# Nanobody substitutions against a pyridoxamine 5'-phosphate oxidase family protein

The nanobody covers a helix, adjoining strands and loops on a pyridoxamine 5'-phosphate oxidase family protein from Actinophytocola sp. All structures and binding effects are computed rather than measured.

Target sequence: MIATRVTELGKRECWALLENSEIGRLSYTESAMPVVRAVPFEVDGSGIVVALRASTVRAGAFGRPTIVAFEAGEWARGRYRGWSVRLVGRALAVPDHRPARTSWTDGEPSLYVRVSADVLAGERVGPANDAHPLPRPRGG

Starting nanobody: EVKLVESGGGLVQPGGSLRLSCAASGSKKGFLIMGWYRQTPGKQRDLVADIGLLGDTDYGDSVKGRFTISRDNTKNTVYLQMNSLKPEDTAVYYCYGRRSGSVEYWGQGTQVTVSS

Modelled complex:
């Protein structure tokens, strides 16, 4: 097992990662059950806009502000390196949203939901040693 | 269409230096990881070095201390400074870029030859 180190990210670093990512995971409660859905997203002002497939949510979903969580991240298992950015905020449907680049590409209608970044936090994961990583499955 | 274009390869004597560059075009978004792999005939591509959007780096064991990777996020360009070159560094060097969702891009490769 390669030892790993988790380093907190600053706010600017979190936004830089989000601005250069396209897919995340939205967590919310539906019919008293927690759900997690992969969603396309884009940064929009001081928050994000996600695209949910309209067929996967009930009519009127997110019609009033609802607390949700969102995460975007990558984990490079073979290189023992990754990052994760999380936000918690209020989700509200934005039926007049005109997406720049965020939509499902399969032609299904999308429900666009804006999520405020009330809490924003992020982490970077890497090898634990300072100058020389622990042995790993990699050649030179 | 996203393209990665390498430059800076060539022939150099042992102990010499080269600087590789790789520019990405066709996308306004940056790459979460950019870097270099190298390949000799009959072998798999091996990591030389990579660098994340925030400047975090990783190096192959055989090049640590001799090679330095850097990137310019405003130009979507990654650089590899190769010092103290050895004959065993002879290979085709491929630029590599990864977008979110595990989407990977590869350049066409540039030959580096270290020989007397």
């Amino acid at each position: 097992m390669i030892a790993t180190r988790v380093t907190e990210l600053g706010k600017r670093e979190c936004w830089a990662l989000l601005e250069n990512s396209e897919i995340g995971r939205l967590s919310y409660t539906e019919s008293a059950m927690p759900v997690v859905r992969a969603v396309p997203f884009e940064v929009d002002g001081s928050g994000i806009v996600v695209a949910l497939r309209a067929s996967t949510v009930r009519a009127g979903a997110f019609g009033r502000p609802t607390i949700v969580a969102f995460e975007a991240g990558e984990w490079a298992r073979g290189r023992y390196r990754g990052w994760s950015v999380r936000l918690v905020g209020r989700a509200l449907a934005v039926p007049d949203h005109r997406p720049a680049r965020t939509s499902w590409t399969d032609g299904e209608p999308s429900l666009y939901v804006r999520v405020s970044a009330d809490v924003l936090a992020g982490e970077r994961v890497g090898p634990a040693n300072d100058a020389h990583p622990l042995p790993r499955p990699r050649g030179g | 269409e996203v393209k990665l274009v390498e430059s800076g390869g060539g022939l150099v004597q042992p102990g010499g230096s080269l600087r590789l560059s790789c520019a990405a075009s066709g996308s306004k978004k940056g790459f979460l990881i950019m870097g270099w792999y190298r390949q000799t005939p009959g072998k798999q591509r091996d990591l030389v070095a990579d660098i994340g959007l925030l400047g975090d780096t990783d190096y192959g064991d055989s090049v640590k201390g001799r090679f330095t990777i850097s990137r310019d996020n405003t130009k979507n360009t990654v650089y590899l400074q190769m010092n103290s070159l050895k004959p065993e560094d002879t290979a085709v060097y491929y630029c590599y870029g990864r977008r979110s969702g595990s989407v990977e891009y590869w350049g066409q490769g540039t030959q580096v030859t270290v020989s007397s």

Numbering is sequential along each chain and follows no antibody scheme. Initially, binder CDR1 lies against target N20–E22, E74 and W83, CDR2 spans the helix and target R79, R81 and R124, and CDR3 forms salt bridges to target E22 and E74. Each trial modifies the working design, the best binder so far, and is compared with it.

1. K28W+D56Y+G101H is predicted to bind far worse, and the starting design stays. Binder K28 has no steady contact and G101 only grazes target E74, but D56 in CDR2 forms salt bridges with target R81 and R124. Losing that charge is a plausible cause, although the variant has no reliable pose and the substitutions cannot be separated.

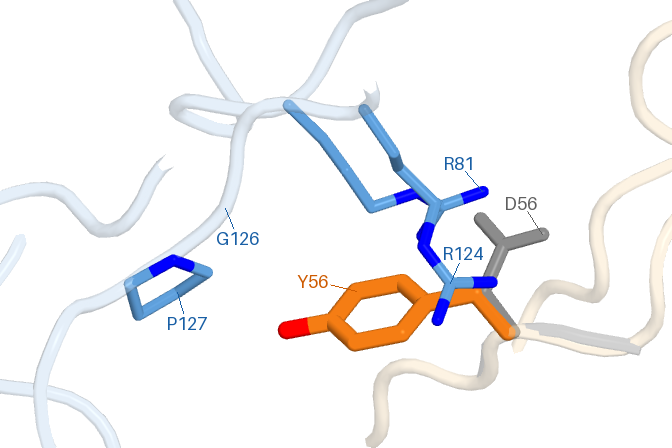
D56Y overlaid on the earlier pose near target R81 and R124, with the old side chain gray, the new one orange and target residues blue. Here and below, any dashes link polar atoms that lie close in one sampled model; only those that persist from model to model count as bonds in the text.

2. D58E+Y96N underperforms in silico and is dropped. In CDR2, the longer E58 makes salt bridges with target R79 and R81, which D58 scarcely reaches, while binder position 96 has no steady contact in either form. Elsewhere, binder R98 and R99 lose their bridges to target E74 and E22, and binder D56 loses its packing against target R124. These losses may outweigh the gain.

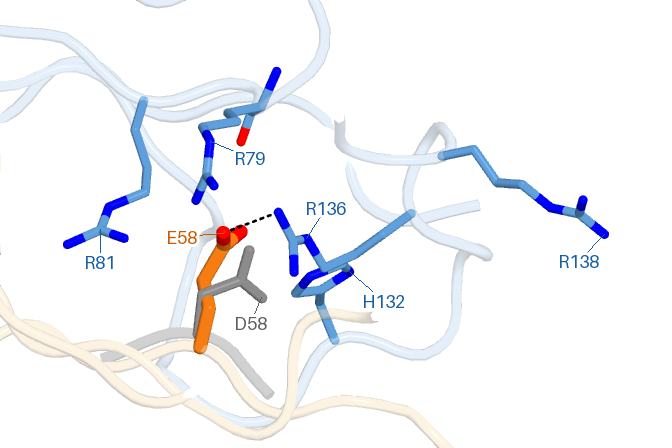
D58E beside target R79 and R81.

3. L32Y+L53P+Y96R is expected to hurt badly and is discarded. Binder L32 in CDR1 rests against target N20, E74 and W83, and L53 in CDR2 against target L17 and N20, while binder Y96 has no steady partner. The variant cannot be placed with confidence. Tyrosine might crowd the first site, and proline might distort CDR2.

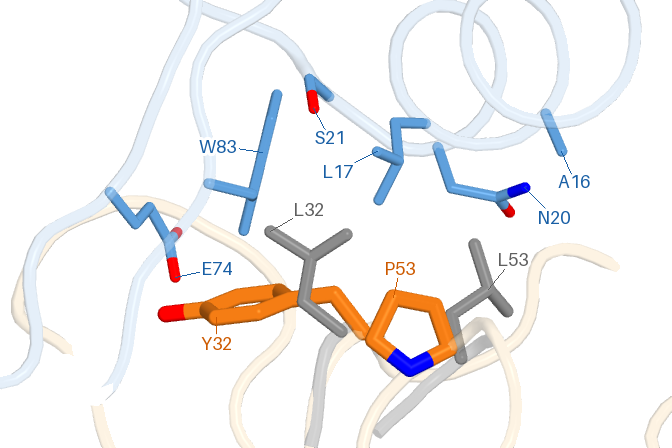
L32Y+L53P overlaid on the earlier pose, with target L17, N20, E74 and W83.

4. L54F+D56S is predicted to destabilize the complex greatly and is not kept. In CDR2, L54 lies against E13 and L17 of the target helix, where a rigid ring may fit poorly. Serine also cannot reproduce the salt bridges from binder D56 to target R81 and R124. No dependable pose emerges, and either change could be responsible.

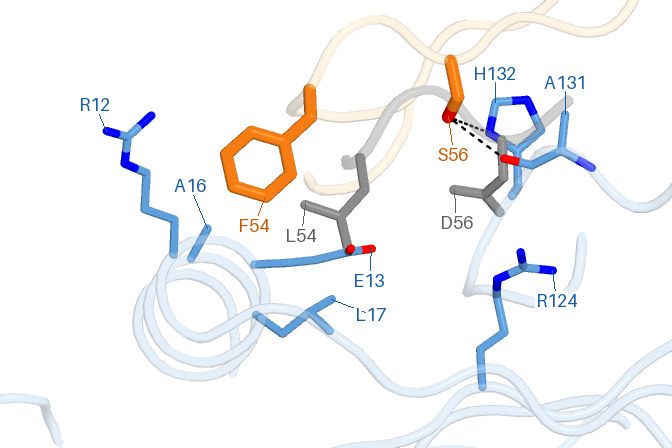
L54F+D56S with target E13, L17 and R124.

5. With D50W+D58E+G101K, the nanobody is predicted to bind far worse, so the working design stands. Binder D50 in CDR2 pairs with target R79 and R81, whereas binder D58 and G101 make only glancing contacts. Putting a bulky neutral ring in place of an acid that faces arginines is a likely cost, but the new contacts are uncertain.

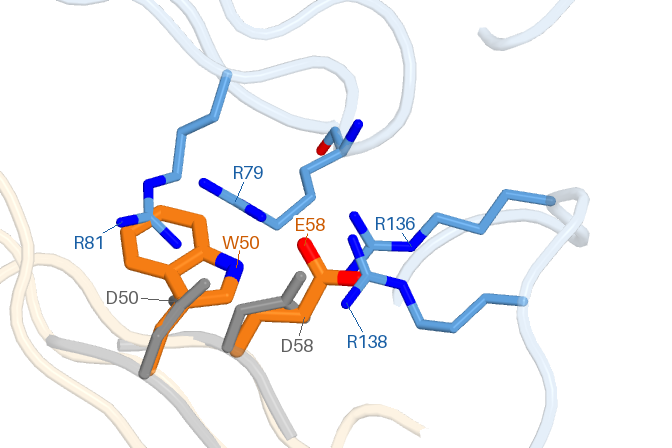
D50W+D58E overlaid on the earlier pose near target R79 and R81.

6. G30W+L32V+D50G underperforms by a wide margin in silico and is set aside. The backbone of binder G30 hydrogen-bonds to target N20, and tryptophan could disturb it. Valine shortens the side chain facing target N20, E74 and W83, and glycine removes the acid facing target R79 and R81. The variant has no trustworthy pose to distinguish these possibilities.

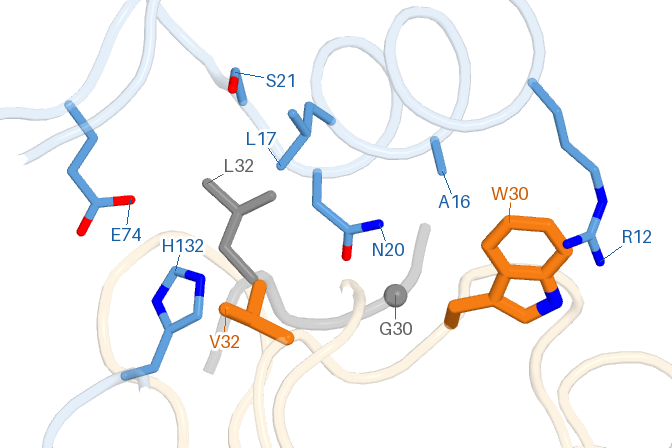
G30W+L32V with target L17, N20, S21 and E74.

7. S102Y is predicted to bind better and enters the working design. In CDR3, S102 only brushes target E74, whereas tyrosine packs against it and hydrogen-bonds to the backbone of target W75. Binder R98 also gains a hydrogen bond to that backbone, and binder S100 settles against target E22. The larger side chain appears to seat this loop more closely on the strand.

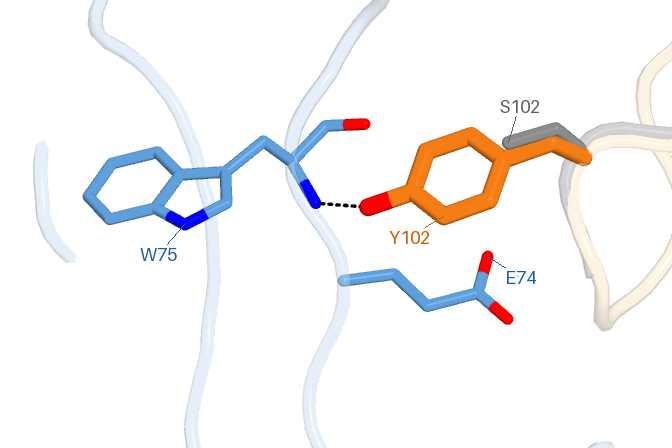
S102Y beside target E74 and W75.

8. R99Y is predicted to destabilize the complex severely and is not adopted. It removes the CDR3 salt bridge to target E22, and no reliable pose remains. The nanobody, as it stands here, seems to depend on that charge pair, which a neutral tyrosine cannot supply.

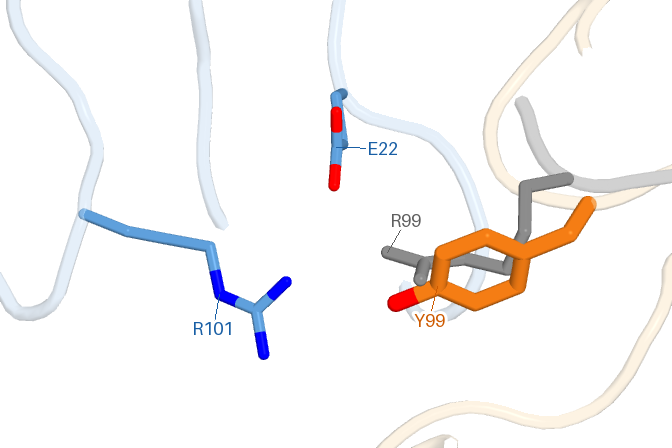
R99Y with target E22 and R101.

9. I33W+R99Y+V103I outperforms the working design in silico, and all three substitutions are carried forward. In CDR1, I33 hardly reaches target A76 and R81, but W33 spreads across target E74, W75, A76, G82 and W83. Binder Y99 replaces the salt bridge to target E22 with a hydrogen bond, and position 103 still has no steady contact. The broad indole may supply enough packing to make R99Y tolerable, although its effect is not isolated.

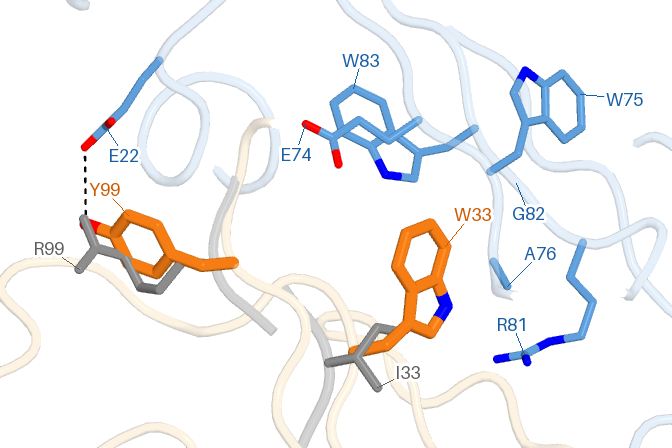
I33W+R99Y with target E22, E74, W75, A76, G82 and W83.

10. W33I+Y102G is expected to hurt greatly and is dropped. Of the target patch beneath binder W33, isoleucine retains only A76. Binder G102 barely meets target E74 and lacks the tyrosine's hydrogen bond to target W75. Packing by binder D58 and S100 also diminishes. Shrinking both aromatic residues together probably leaves the strands poorly covered.

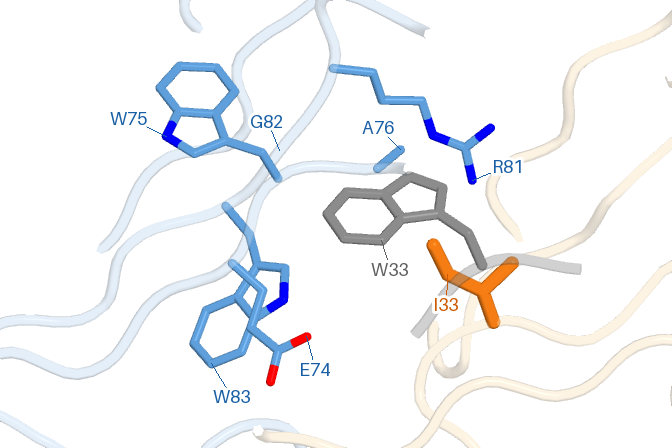
W33I with target E74, W75, A76, G82 and W83.

11. The W33I+L54F+S100G variant is predicted to bind far worse and is discarded. It gives up the binder's W33 ring and enlarges the leucine lying on target E13 and L17. It also removes the hydroxyl of binder S100, a residue that hydrogen-bonds to target E74 and the E22 backbone. Any of these could matter, and the resulting pose is uncertain.

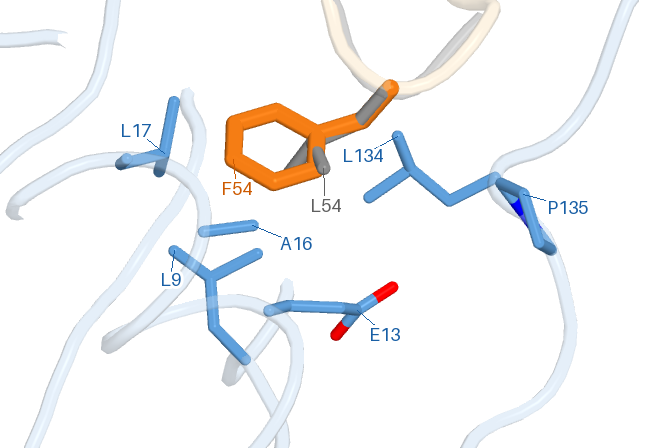
L54F overlaid on the earlier pose near target L9, E13, A16 and L17.

12. S100I strongly underperforms in silico, so serine stays. Isoleucine packs against target N20 and E22 but loses the serine's hydrogen bonds to target E22 and E74. Nearby, binder G101 and Y102 lose their hydrogen bonds to target E74 and W75. A small polar residue seems to organize this part of CDR3, and new packing by binder L47 and D58 does not compensate.

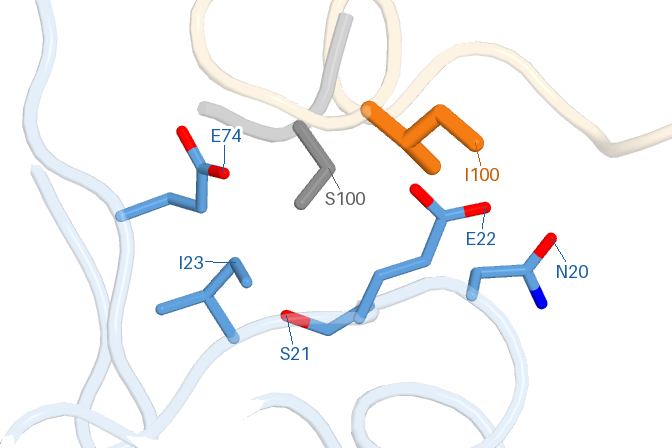
S100I among target N20, S21, E22 and E74.

13. D50N is predicted to destabilize the complex greatly and is not kept. Binder D50 forms a salt bridge with target R81, and the asparagine variant cannot be positioned reliably. Because the amide is nearly the same size as the acid, this single substitution points to the negative charge as the important feature.

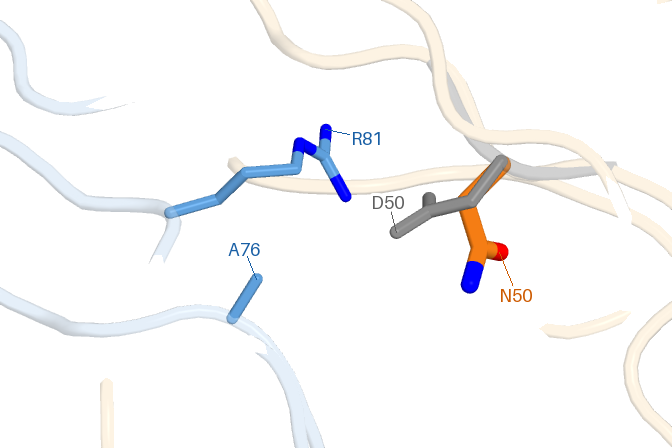
D50N overlaid on the earlier pose beside target A76 and R81.

14. G30T is expected to hurt, and glycine remains. The backbone hydrogen bond from this CDR1 position to target N20 survives, and binder K29 gains packing against target R101. The contacts do not explain the decline.

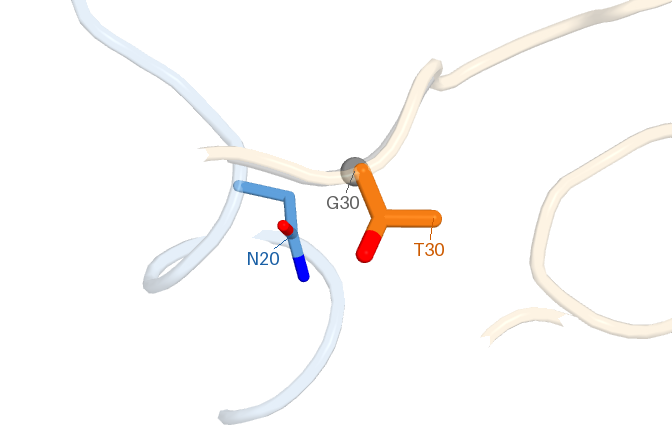
G30T beside target N20.

15. G30K+Y102G is predicted to stabilize the complex, and both substitutions are retained. Binder K30 keeps the backbone hydrogen bond to target N20 and adds packing against it, as lysine's long aliphatic stem allows. Binder G102 gives up the tyrosine's hold on target E74 and W75, while binder L47 gains contact with target R79, and binder R98 with target A76 and R77. These gains may offset the missing ring, but neither substitution can be credited alone.

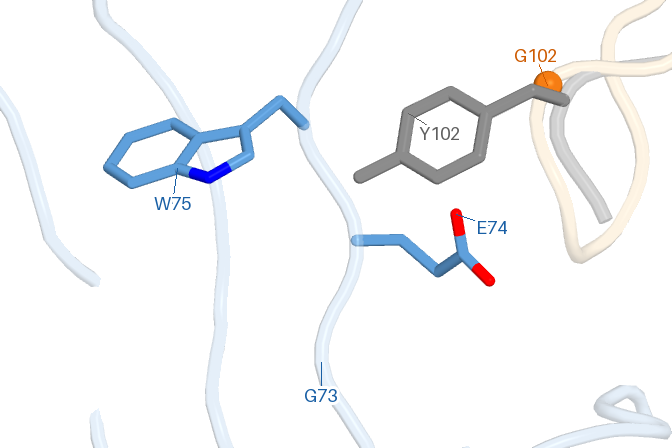
Y102G with target G73, E74 and W75.

16. W33L+Y99K is predicted to bind worse and is set aside. Binder L33 only grazes target R81, abandoning the broad patch that tryptophan covers, and binder position 99 scarcely reaches target E74 as either tyrosine or lysine. Salt bridges from binder K29 to target E22 and from binder D58 to target R81 also disappear. Lost packing at position 33 is the likelier cause.

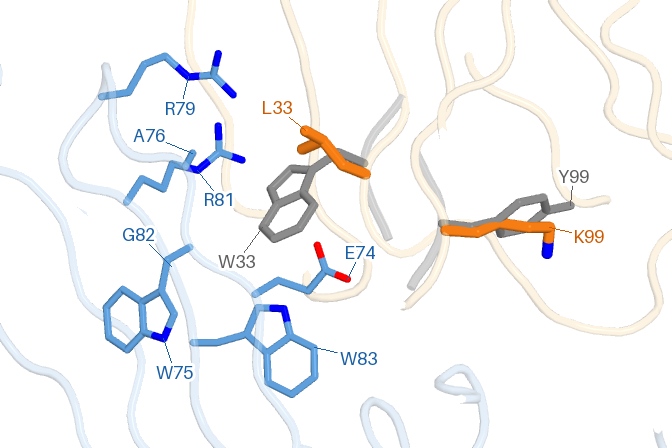
W33L+Y99K with target E74, W75, A76, R81 and W83.

The best design overall comes from trial 15. It carries G30K+I33W+R99Y+S102G+V103I relative to the starting nanobody and is predicted to bind far better, with a confidently modelled interface.

Final nanobody: EVKLVESGGGLVQPGGSLRLSCAASGSKKKFLWMGWYRQTPGKQRDLVADIGLLGDTDYGDSVKGRFTISRDNTKNTVYLQMNSLKPEDTAVYYCYGRYSGGIEYWGQGTQVTVSS

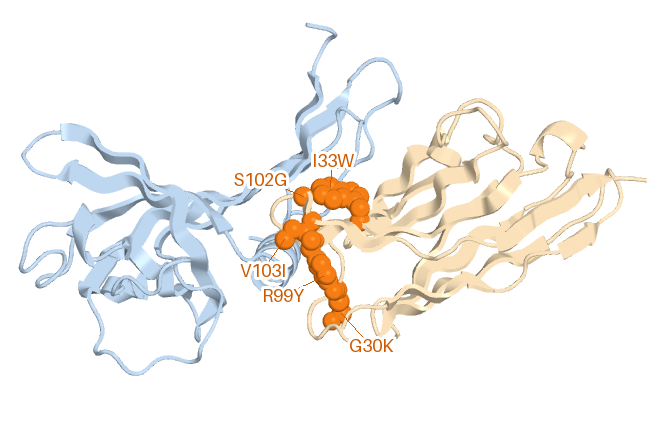
The final complex, with the target pale blue, the binder pale orange and side chains that differ from the start as orange spheres.

Against this target, the predictions favor an acidic CDR2, with binder D50, D56 and D58 facing the target arginines R79, R81 and R124. They also favor a small hydrogen-bonding serine at binder position 100, between target E22 and E74. Single substitutions support D50 and S100 most directly. Combined substitutions suggest a broad aromatic residue at binder position 33, covering target E74–A76, G82 and W83, and leucines at 32, 53 and 54, along the target helix and neighboring strands.

Other binder positions depend on context. Lysine at 30 is favored alongside glycine at 102, tyrosine at 102 is expected to help the starting design, and tyrosine at 99 is accepted only when introduced with I33W+V103I. The predictions disfavor neutralizing D50, placing a branched hydrophobic residue at 100 or putting threonine at 30. With less certainty, they also disfavor removing the D56 charge, shrinking W33 or replacing the leucines at 32, 53 and 54.